Fitting a nanobody to Arabidopsis RRP4

An arginine on a helix of RRP4, a component of the RNA-processing exosome in Arabidopsis thaliana, marked the heart of this binding site. The starting nanobody surrounded it with tyrosines, a leucine and an aspartate from its CDR3 loop. Every structure and binding outcome described here was predicted by computer, not measured.

The target sequence: MVMRKLQLPLSQTQKVRFERAIERLQSLSSSANSDASVIVTDSIPVNHDDAFLKGHGTSEVDGELLATVCGVVERVDKLVYVRTLRARYKPEVGDIVVGRVIEVAQKRWRVELNFNQDGVLMLSSMNMPDGIQRRRTSVDELNMRNIFVEHDVVCAEVRNFQHDGSLQLQARSQKYGKLEKGQLLKVDPYLVKRSKHHFHYVESLGIDLIIGCNGFIWVGEHVEVRDPMAIDDQKDEEMISSSSTGKEQSHIPLETRQTICRIGNAIRVLSNLGFTVTLEVIMETVNLSNSKNIDIHDMLGSEFHVVVAENEAERRRTKRKK

The starting nanobody: QVQLVESGGGLVQAGGSLRLSCAASGRTFSYYGMAWFRRAPGKEREFVAAITWSGDSTFYTDSVKGRFTISRDHAKNTVSLQMNSLRPEDTAVYYCAAQSYWLFDYDEYDYWGQGTRVTVSA

The two are predicted to dock like this:
């Protein structure tokens, strides 16, 4: 069994800084690690006299095996790896999820959600792309590929569980549907907490952020959503016209693309470190990258991971002092 | 600045195989979206295959699905296109391209290579 490896090379000074930050985070936690639990840079005991195979979430530095992710150490024969907790999504009805279409089937789409089975979005369970409520016809069934095709990213809500274990989705609000021209980030579901607010508009940057309960997160250029309650008499045509021109251009301003990528890289760093992913923490990480003059292309490097870990330890210490 | 250099083109008989390689210079390669395009004589440039920066997603045009495989090697800063079961209609100049601020469903690429010629004889 081969586990995916995620490793960060650290210099000696970076290792000391990182270990210090992680020790602070451990000391601020009210709960001790369980027997097999580790956080990044924890030493994983191994028999140095025997060969061992390094698995996911481990790295060997100076003859020590270190955790590079948070989770539970598992040992299979000579393989040592770290399994992240709750690697699969555990659905609840009403969850906001983000997924990727994997099949266009008769009257339905199958959607990948990092669950034991795929999500199923029925044609009858969504609004048509024009926003007009109507009965679905046989023509609509033939034109399903005009709505979603394989690889499309979609936002939906968990409606129900089927007896066969599949997950029934719905998208009957204008805030659900196809997501275009952005980034899909896949983090472990336990890093996302269910809350009242999974749709975020960062107005100062013109960015939409959708934090799916399944650990799939979307970052993209802001798209105006038609809200029937927000439509008034004079603005309806102007607002509808703006929304209906979503295919007008393939070009996104350079500054917007850079912002999306910086936010995406912030989420990737937080995920690699095993930190809970919230709008607040994401934006603090983005701001940190700017204040440290870390280029977007360098954010996934070892130094920025250390900087983020140090910042989180300080942030939690400050909150604890109230 | 990123510079992209393609290699591995040449003449091959129908049914044969070639492996194209694209070497990148510069420090921005490791998380770029990478793609292969091709231009057949008298035709416009068309998309062939793409791979995300992490390597976790690949995309192919319908005419090459199952025959071509895109892959990347971060240690060597390369992206490769394994082309199997080649057909005469695959004859084209193949271009490597990179999108430095990769976005899903966004088709503008910032950097392009010079191209490598592939000729498939009947």
């Amino acid at each position: 069994m081969v586990m995916r490896k995620l490793q960060l090379p650290l210099s000696q000074t970076q290792k000391v800084r990182f270990e210090r930050a992680i020790e602070r985070l451990q000391s601020l936690s009210s709960s001790a690690n369980s027997d097999a639990s580790v956080i990044v840079t924890d030493s994983i005991p191994v028999n140095h006299d025997d060969a061992f195979l390094k698995g996911h979430g481990t790295s060997e530095v100076d003859g020590e095996l270190l955790a590079t992710v948070c989770g539970v150490v598992e040992r299979v024969d000579k393989l040592v790896y770290v399994r992240t907790l709750r690697a699969r999504y555990k659905p609840e009805v009403g969850d906001i999820v983000v997924g990727r279409v994997i099949e266009v089937a008769q009257k339905r789409w199958r959607v990948e959600l990092n669950f034991n089975q795929d999500g199923v979005l029925m044609l009858s369970s969504m609004n048509m792309p024009d926003g007009i409520q109507r009965r679905r016809t046989s023509v609509d069934e033939l034109n399903m590929r005009n709505i979603f095709v394989e690889h499309d990213v979609v936002c939906a809500e968990v409606r129900n569980f089927q007896h066969d274990g599949s997950l029934q989705l719905q998208a009957r609000s204008q805030k659900y549907g196809k997501l275009e021209k952005g980034q899909l980030l896949k983090v472990d579901p336990y890093l996302v907490k269910r809350s009242k607010h999974h749709f975020h508009y960062v107005e100062s940057l013109g960015i939409d952020l959708i934090i799916g309960c399944n650990g799939f997160i979307w970052v993209g250029e802001h798209v105006e959503v038609r809200d029937p309650m927000a439509i008034d008499d004079q603005k309806d045509e102007e607002m509808i016209s703006s929304s209906s021109t979503g295919k007008e251009q393939s070009h996104i301003p350079l500054e917007t693309r850079q912002t999306i990528c910086r936010i995406g890289n912030a989420i990737r760093v937080l995920s690699n470190l095993g930190f809970t992913v919230t709008l607040e923490v994401i934006m603090e990480t983005v701001n940190l990258s700017n204040s440290k003059n870390i280029d977007i292309h360098d954010m996934l490097g070892s130094e920025f991971h250390v900087v983020v870990a140090e910042n989180e330890a300080e942030r939690r210490r400050t909150k604890r002092k109230k | 600045q990123v510079q992209l250099v393609e290699s591995g083109g040449g003449l091959v008989q129908a049914g044969g195989s070639l492996r194209l390689s694209c070497a990148a210079s510069g420090r921005t390669f490791s998380y770029y979206g990478m793609a292969w395009f091709r231009r057949a004589p008298g035709k416009e440039r068309e998309f062939v295959a793409a791979i995300t920066w992490s390597g976790d997603s690949t995309f192919y045009t319908d005419s090459v699905k199952g025959r071509f495989t895109i892959s990347r090697d971060h240690a060597k800063n390369t992206v490769s296109l394994q082309m199997n079961s080649l057909r005469p209609e695959d004859t084209a100049v193949y271009y490597c391209a990179a999108q430095s601020y990769w976005l899903f469903d966004y088709d503008e690429y910032d950097y392009w290579g010079q191209g490598t010629r592939v000729t498939v004889s009947a």

Residues are numbered sequentially along each chain, not by an antibody scheme. All edits were to the nanobody, each variant building on the running best.

The first variant combined Ser100→Pro, Phe104→Glu and Asp107→Ser in CDR3. The short version: likely worse binding. Phe104 had rested against the target's His151, Val153 and Trp218 while its backbone paired with Lys181 and Gly182. The edited nanobody could not be placed reliably, so its contacts offered no explanation.

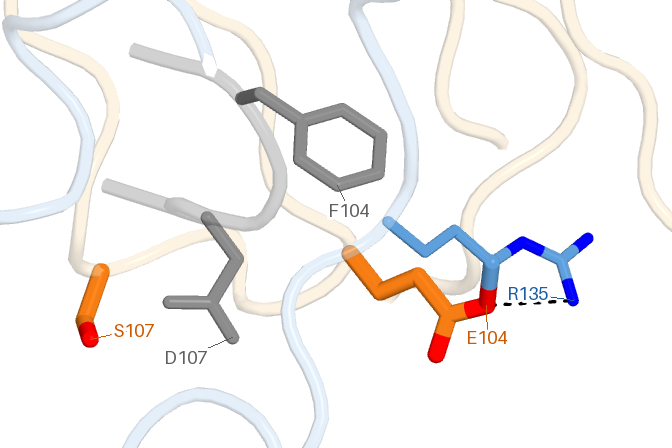
Phe104→Glu and Asp107→Ser near target Arg135, with the old binder overlaid on the new pose, old side chains gray, new ones orange and target residues blue. Only one of the repeated predictions is pictured each time, with dashes for its possible hydrogen bonds; the text goes by what most predictions agree on, which may be fewer bonds.

The modeled complex suggested that Tyr32→His, in CDR1, loosened binding. The tyrosine had only grazed target His297, yet the smaller, more polar histidine left the pose uncertain. Perhaps the tyrosine supported the loop's shape.

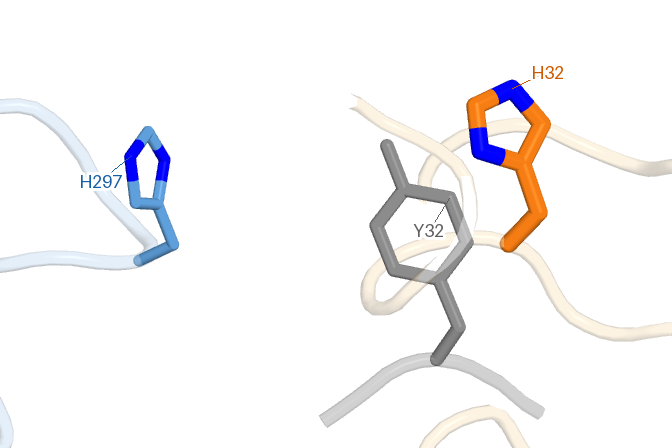
Tyr32→His beside target His297.

Ser57→Glu in CDR2, paired with Phe104→Glu, left predicted affinity higher than before. Ser57 had lacked a steady partner, whereas Glu57 formed salt bridges with target Arg100 and Lys186. Glu104 also bridged to Arg100 and stayed against Val153 and Trp218. Acids plausibly suited these basic strand residues, and both edits were kept.

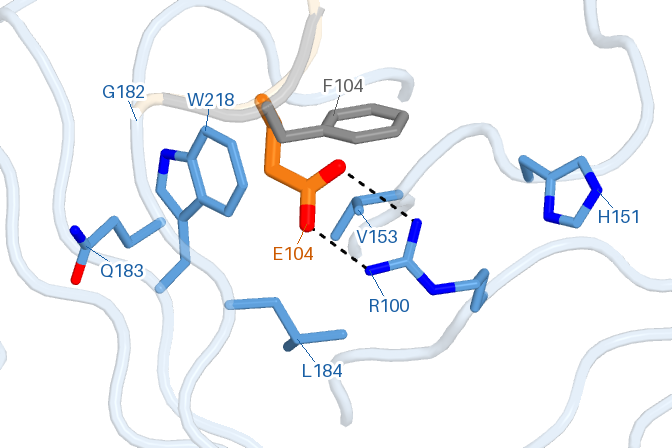
Phe104→Glu among target Arg100, His151, Val153 and Trp218.

For Ser100→Pro with Asp107→Ser, the verdict was likely much worse binding. Ser100 had made a backbone hydrogen bond to target His297, while Asp107 had no lasting contact. Proline restricts the backbone and lacks an amide hydrogen, but without a dependable pose neither edit could be blamed.

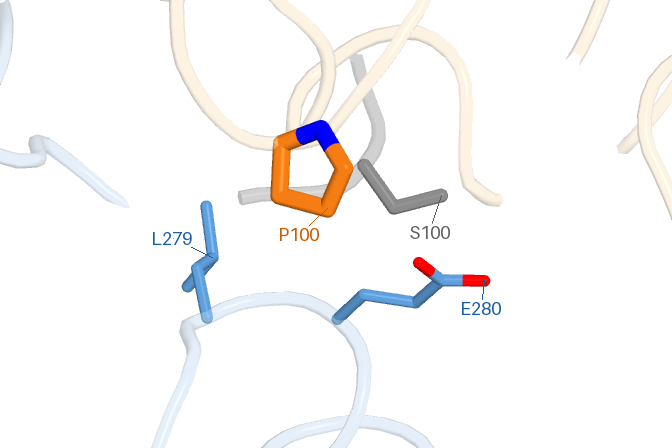
Ser100→Pro near target Leu279 and Glu280, with the old binder overlaid on the new pose.

Trp53→Asp and Phe59→Tyr in CDR2, with Asp105→Gly in CDR3, slightly tightened modeled binding. Position 53 gave up its contact with target Arg268, while Tyr59 settled against His151. Asp105 had sat near the target's acidic Asp152 and Glu180, so glycine may have relieved repulsion. All three edits were carried forward.

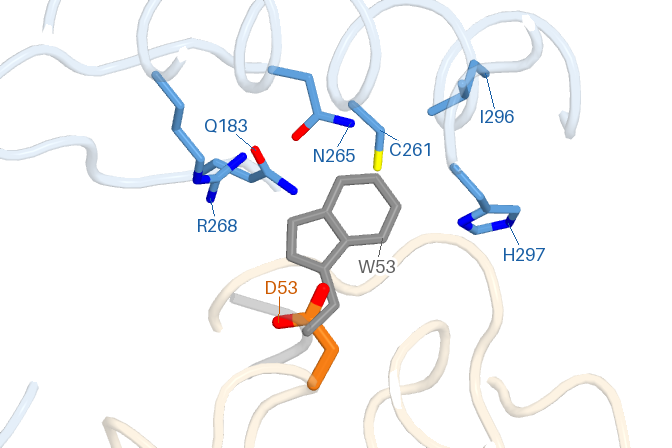
Trp53→Asp with target Gln183, Asn265 and Arg268.

The model suggested that Tyr59→Leu, Glu108→His and Asp110→Lys left affinity far lower. The old residues had engaged target His151, His251 and Arg257, respectively, and no clear pose emerged for their replacements. Turning Asp110's salt bridge into a meeting of positive charges was a plausible cause, though it was not tested alone.

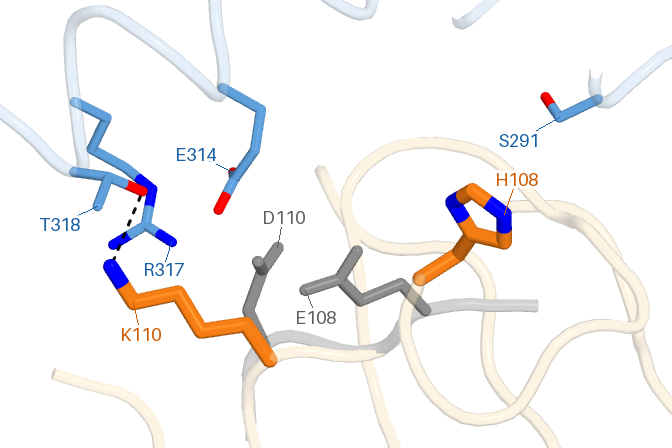
Asp110→Lys and Glu108→His near target Ser291, Glu314 and Arg317, with the old binder overlaid on the new pose.

Next came Tyr101→Ile, Trp102→Thr, Glu104→Asn and Glu108→Thr, all in CDR3. In short, binding was likely far worse. Ile101 lost the tyrosine's contacts with target Leu254 and Ile296 and its hydrogen bond to Gln258. Asn104 kept the backbone pairing but let go of target Arg100, Val153 and Trp218, and Thr108 only brushed His251. The pose shifted, suggesting that the smaller side chains no longer filled the site.

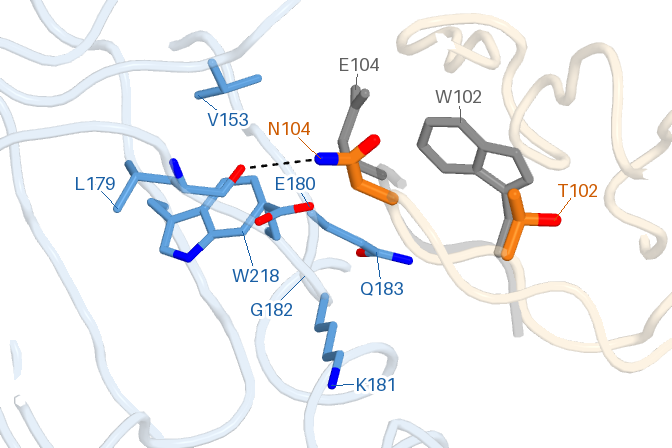
Glu104→Asn and Trp102→Thr with target Val153, Lys181, Gln183 and Trp218.

The modeled complex indicated that Thr52→Asp, Ser100→Pro, Glu104→Phe, Asp107→Ser and Tyr111→Ser together tightened binding greatly. The restored Phe104 gave up the salt bridge but set a nonpolar ring against target Val153 and Trp218, and Pro100's backbone bonded to Arg257. In CDR1, Tyr31 gained contacts with target Cys261 and Asn265, and Arg27 bridged to Asp298. Positions 52, 107 and 111 had no stable contacts before or after.

All five edits entered the running best, with the credit shared. Pro100 and Ser107 had appeared in earlier losing variants, so their effect seemed to depend on the surrounding sequence.

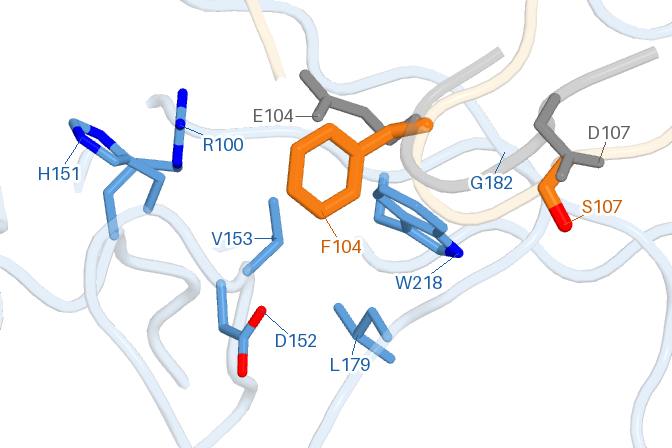
Glu104→Phe and Asp107→Ser with target Arg100, Val153 and Trp218.

Ser30→Arg in CDR1, with Ser107→Asp, left expected affinity far lower than before. Neither serine had held on to the target, and the variant's placement was unreliable, so the contacts did not explain the drop.

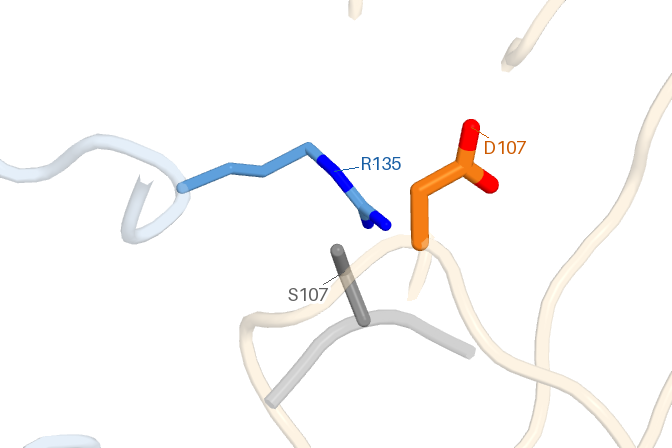
Ser107→Asp near target Arg135, with the old binder overlaid on the new pose.

The short version for the CDR2 edits Asp52→Ser, Asp53→Glu and Glu57→Tyr: likely much worse binding. Glu53 gained a salt bridge to target Arg268, and Tyr57 lay against Arg100 instead of bridging to it. Meanwhile, the nanobody's Arg27 and Tyr31 lost their recently gained contacts, which may have outweighed the new charge pair.

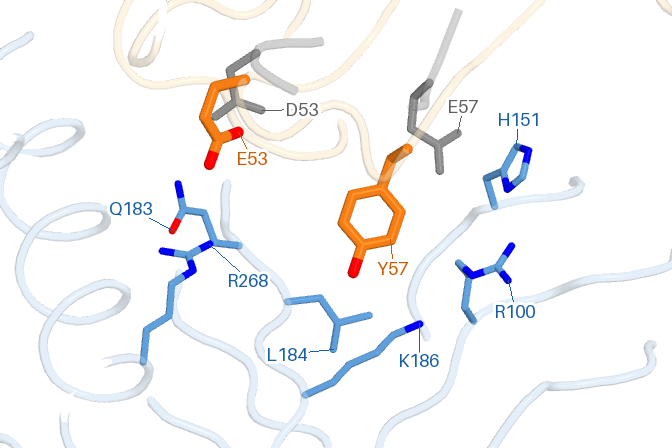
Glu57→Tyr and Asp53→Glu with target Arg100, His151, Lys186 and Arg268.

Tyr31→His, Asp52→Ser and Glu57→Tyr did not appreciably change modeled binding, and the running best stood. His31 kept target His297 but lost Cys261, Asn265 and Ile296, while Tyr57 met both Arg100 and His151. Gains and losses may have cancelled. Because the previous variant shared two of these edits, suspicion for its decline fell on Glu53.

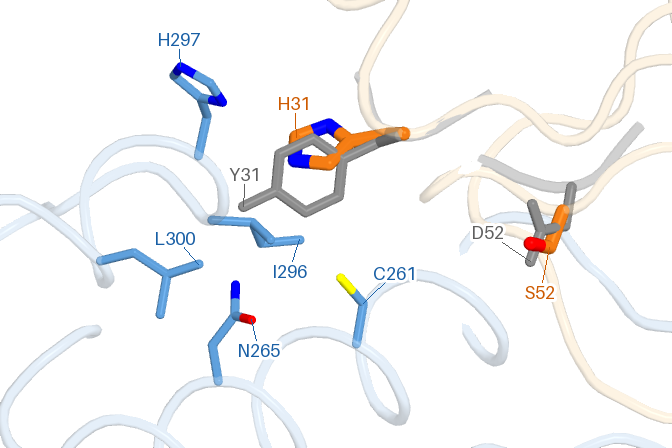
Tyr31→His and Asp52→Ser with target Cys261, Asn265, Ile296 and His297.

The model suggested that Glu57→Tyr with Pro100→Glu raised affinity. Tyr57 traded a salt bridge for packing against target Arg100 and His151 and a hydrogen bond to Lys186, a good use of a ring with a polar tip. Glu100 preserved the backbone bond to target Arg257 and added contact with Leu254. Both edits were kept, though their contributions could not be separated.

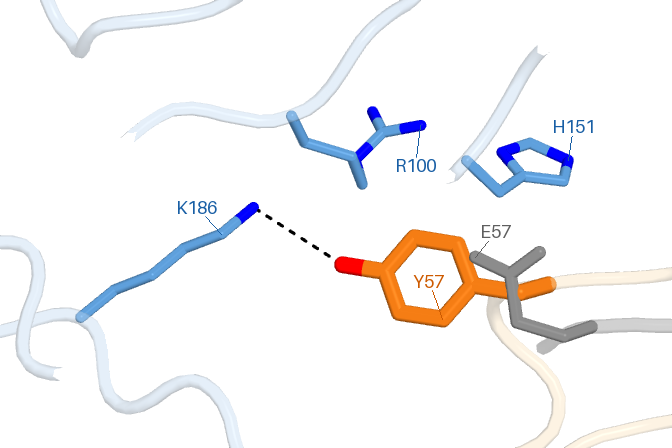
Glu57→Tyr with target Arg100, His151 and Lys186.

For Ser30→Arg, Asp52→Ser and Ser107→Asp, the prediction was slightly worse binding. None of these positions engaged the target steadily in either form, but Tyr57 lost its bond to target Lys186, hinting at an indirect effect. Arg30 and Asp107 had accompanied a much steeper fall earlier, another sign that context mattered.

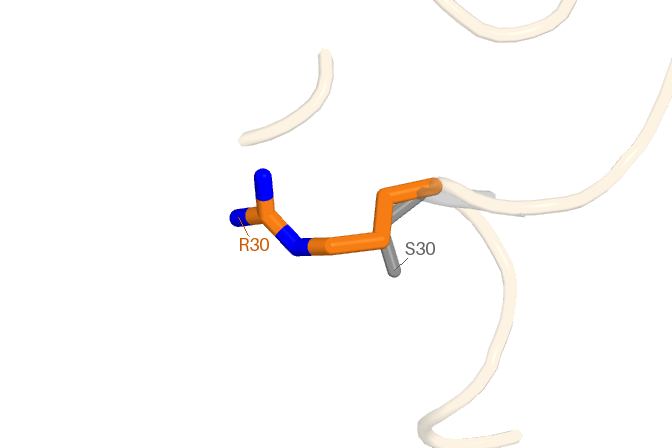
Ser30→Arg, with no target residue near enough to draw.

In the modeled complex, Asp52→Ser with Glu100→Ser left binding about where it was, and neither edit was adopted. Ser100 lost contact with target Leu254 but retained the backbone bond to Arg257, and Tyr57 again lost its bond to Lys186. The glutamate side chain therefore appeared dispensable.

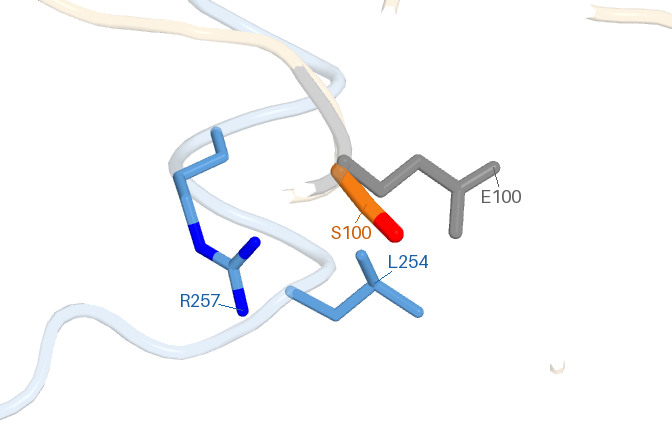
Glu100→Ser beside target Leu254 and Arg257.

Tyr57→Gln with Tyr101→Val left computed affinity lower than before. Gln57 made hydrogen bonds to target Arg100 and His151 but none to Lys186. Val101 still touched target Arg257, Gln258 and Cys261, but fell short of Leu254, Ile296 and His297. As with isoleucine earlier, a shorter side chain seemed unable to span this surface, although neither replacement was tried alone.

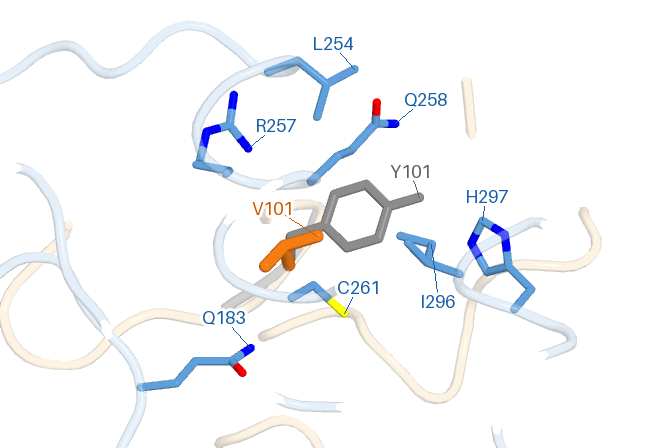
Tyr101→Val among target Leu254, Arg257, Gln258, Cys261, Ile296 and His297.

The overall best was the variant that introduced Glu57→Tyr and Pro100→Glu. It was predicted to bind far better than the start, with a confidently modeled interface. Its net edits were Thr52→Asp, Trp53→Asp, Ser57→Tyr, Phe59→Tyr, Ser100→Glu, Asp105→Gly, Asp107→Ser and Tyr111→Ser.

Its sequence: QVQLVESGGGLVQAGGSLRLSCAASGRTFSYYGMAWFRRAPGKEREFVAAIDDSGDYTYYTDSVKGRFTISRDHAKNTVSLQMNSLRPEDTAVYYCAAQEYWLFGYSEYDSWGQGTRVTVSA

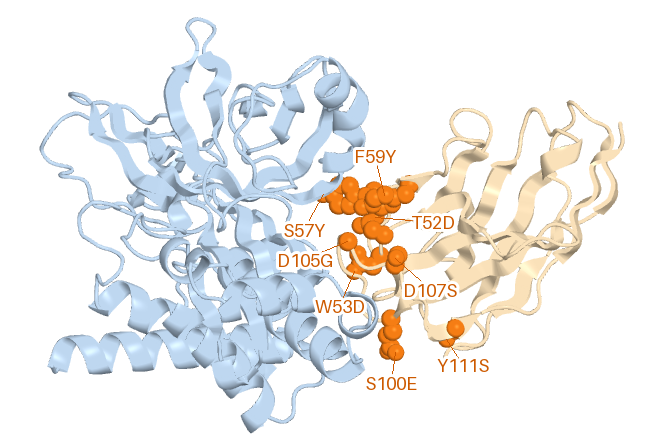
The whole final complex, with the target pale blue, the binder pale orange and side chains that differ from the start as orange spheres.

The predictions favored a binder whose CDR3 enclosed target Arg257 with Tyr101, Leu103 and Tyr106 and offered it an acid at position 110. Position 101 did best as a large aromatic reaching from target Leu254 to Ile296. Position 104 paired its backbone with the target's Lys181 and Gly182 and covered Val153 and Trp218, using phenylalanine in the best design, although glutamate served in one setting. At position 100, the backbone bond appeared to matter more than the side chain.

Around that core, the models favored Tyr31 against target Cys261, Asn265 and His297, and tyrosines at 57 and 59 on the patch formed by target Arg100, His151 and Lys186. Mostly through combined edits, they argued against shrinking binder position 101, a positive charge at 110, an acid at 105 beside the target's own acids, and Arg30 together with Asp107. They also disfavored histidine in place of Tyr32, even though that tyrosine scarcely reached the target.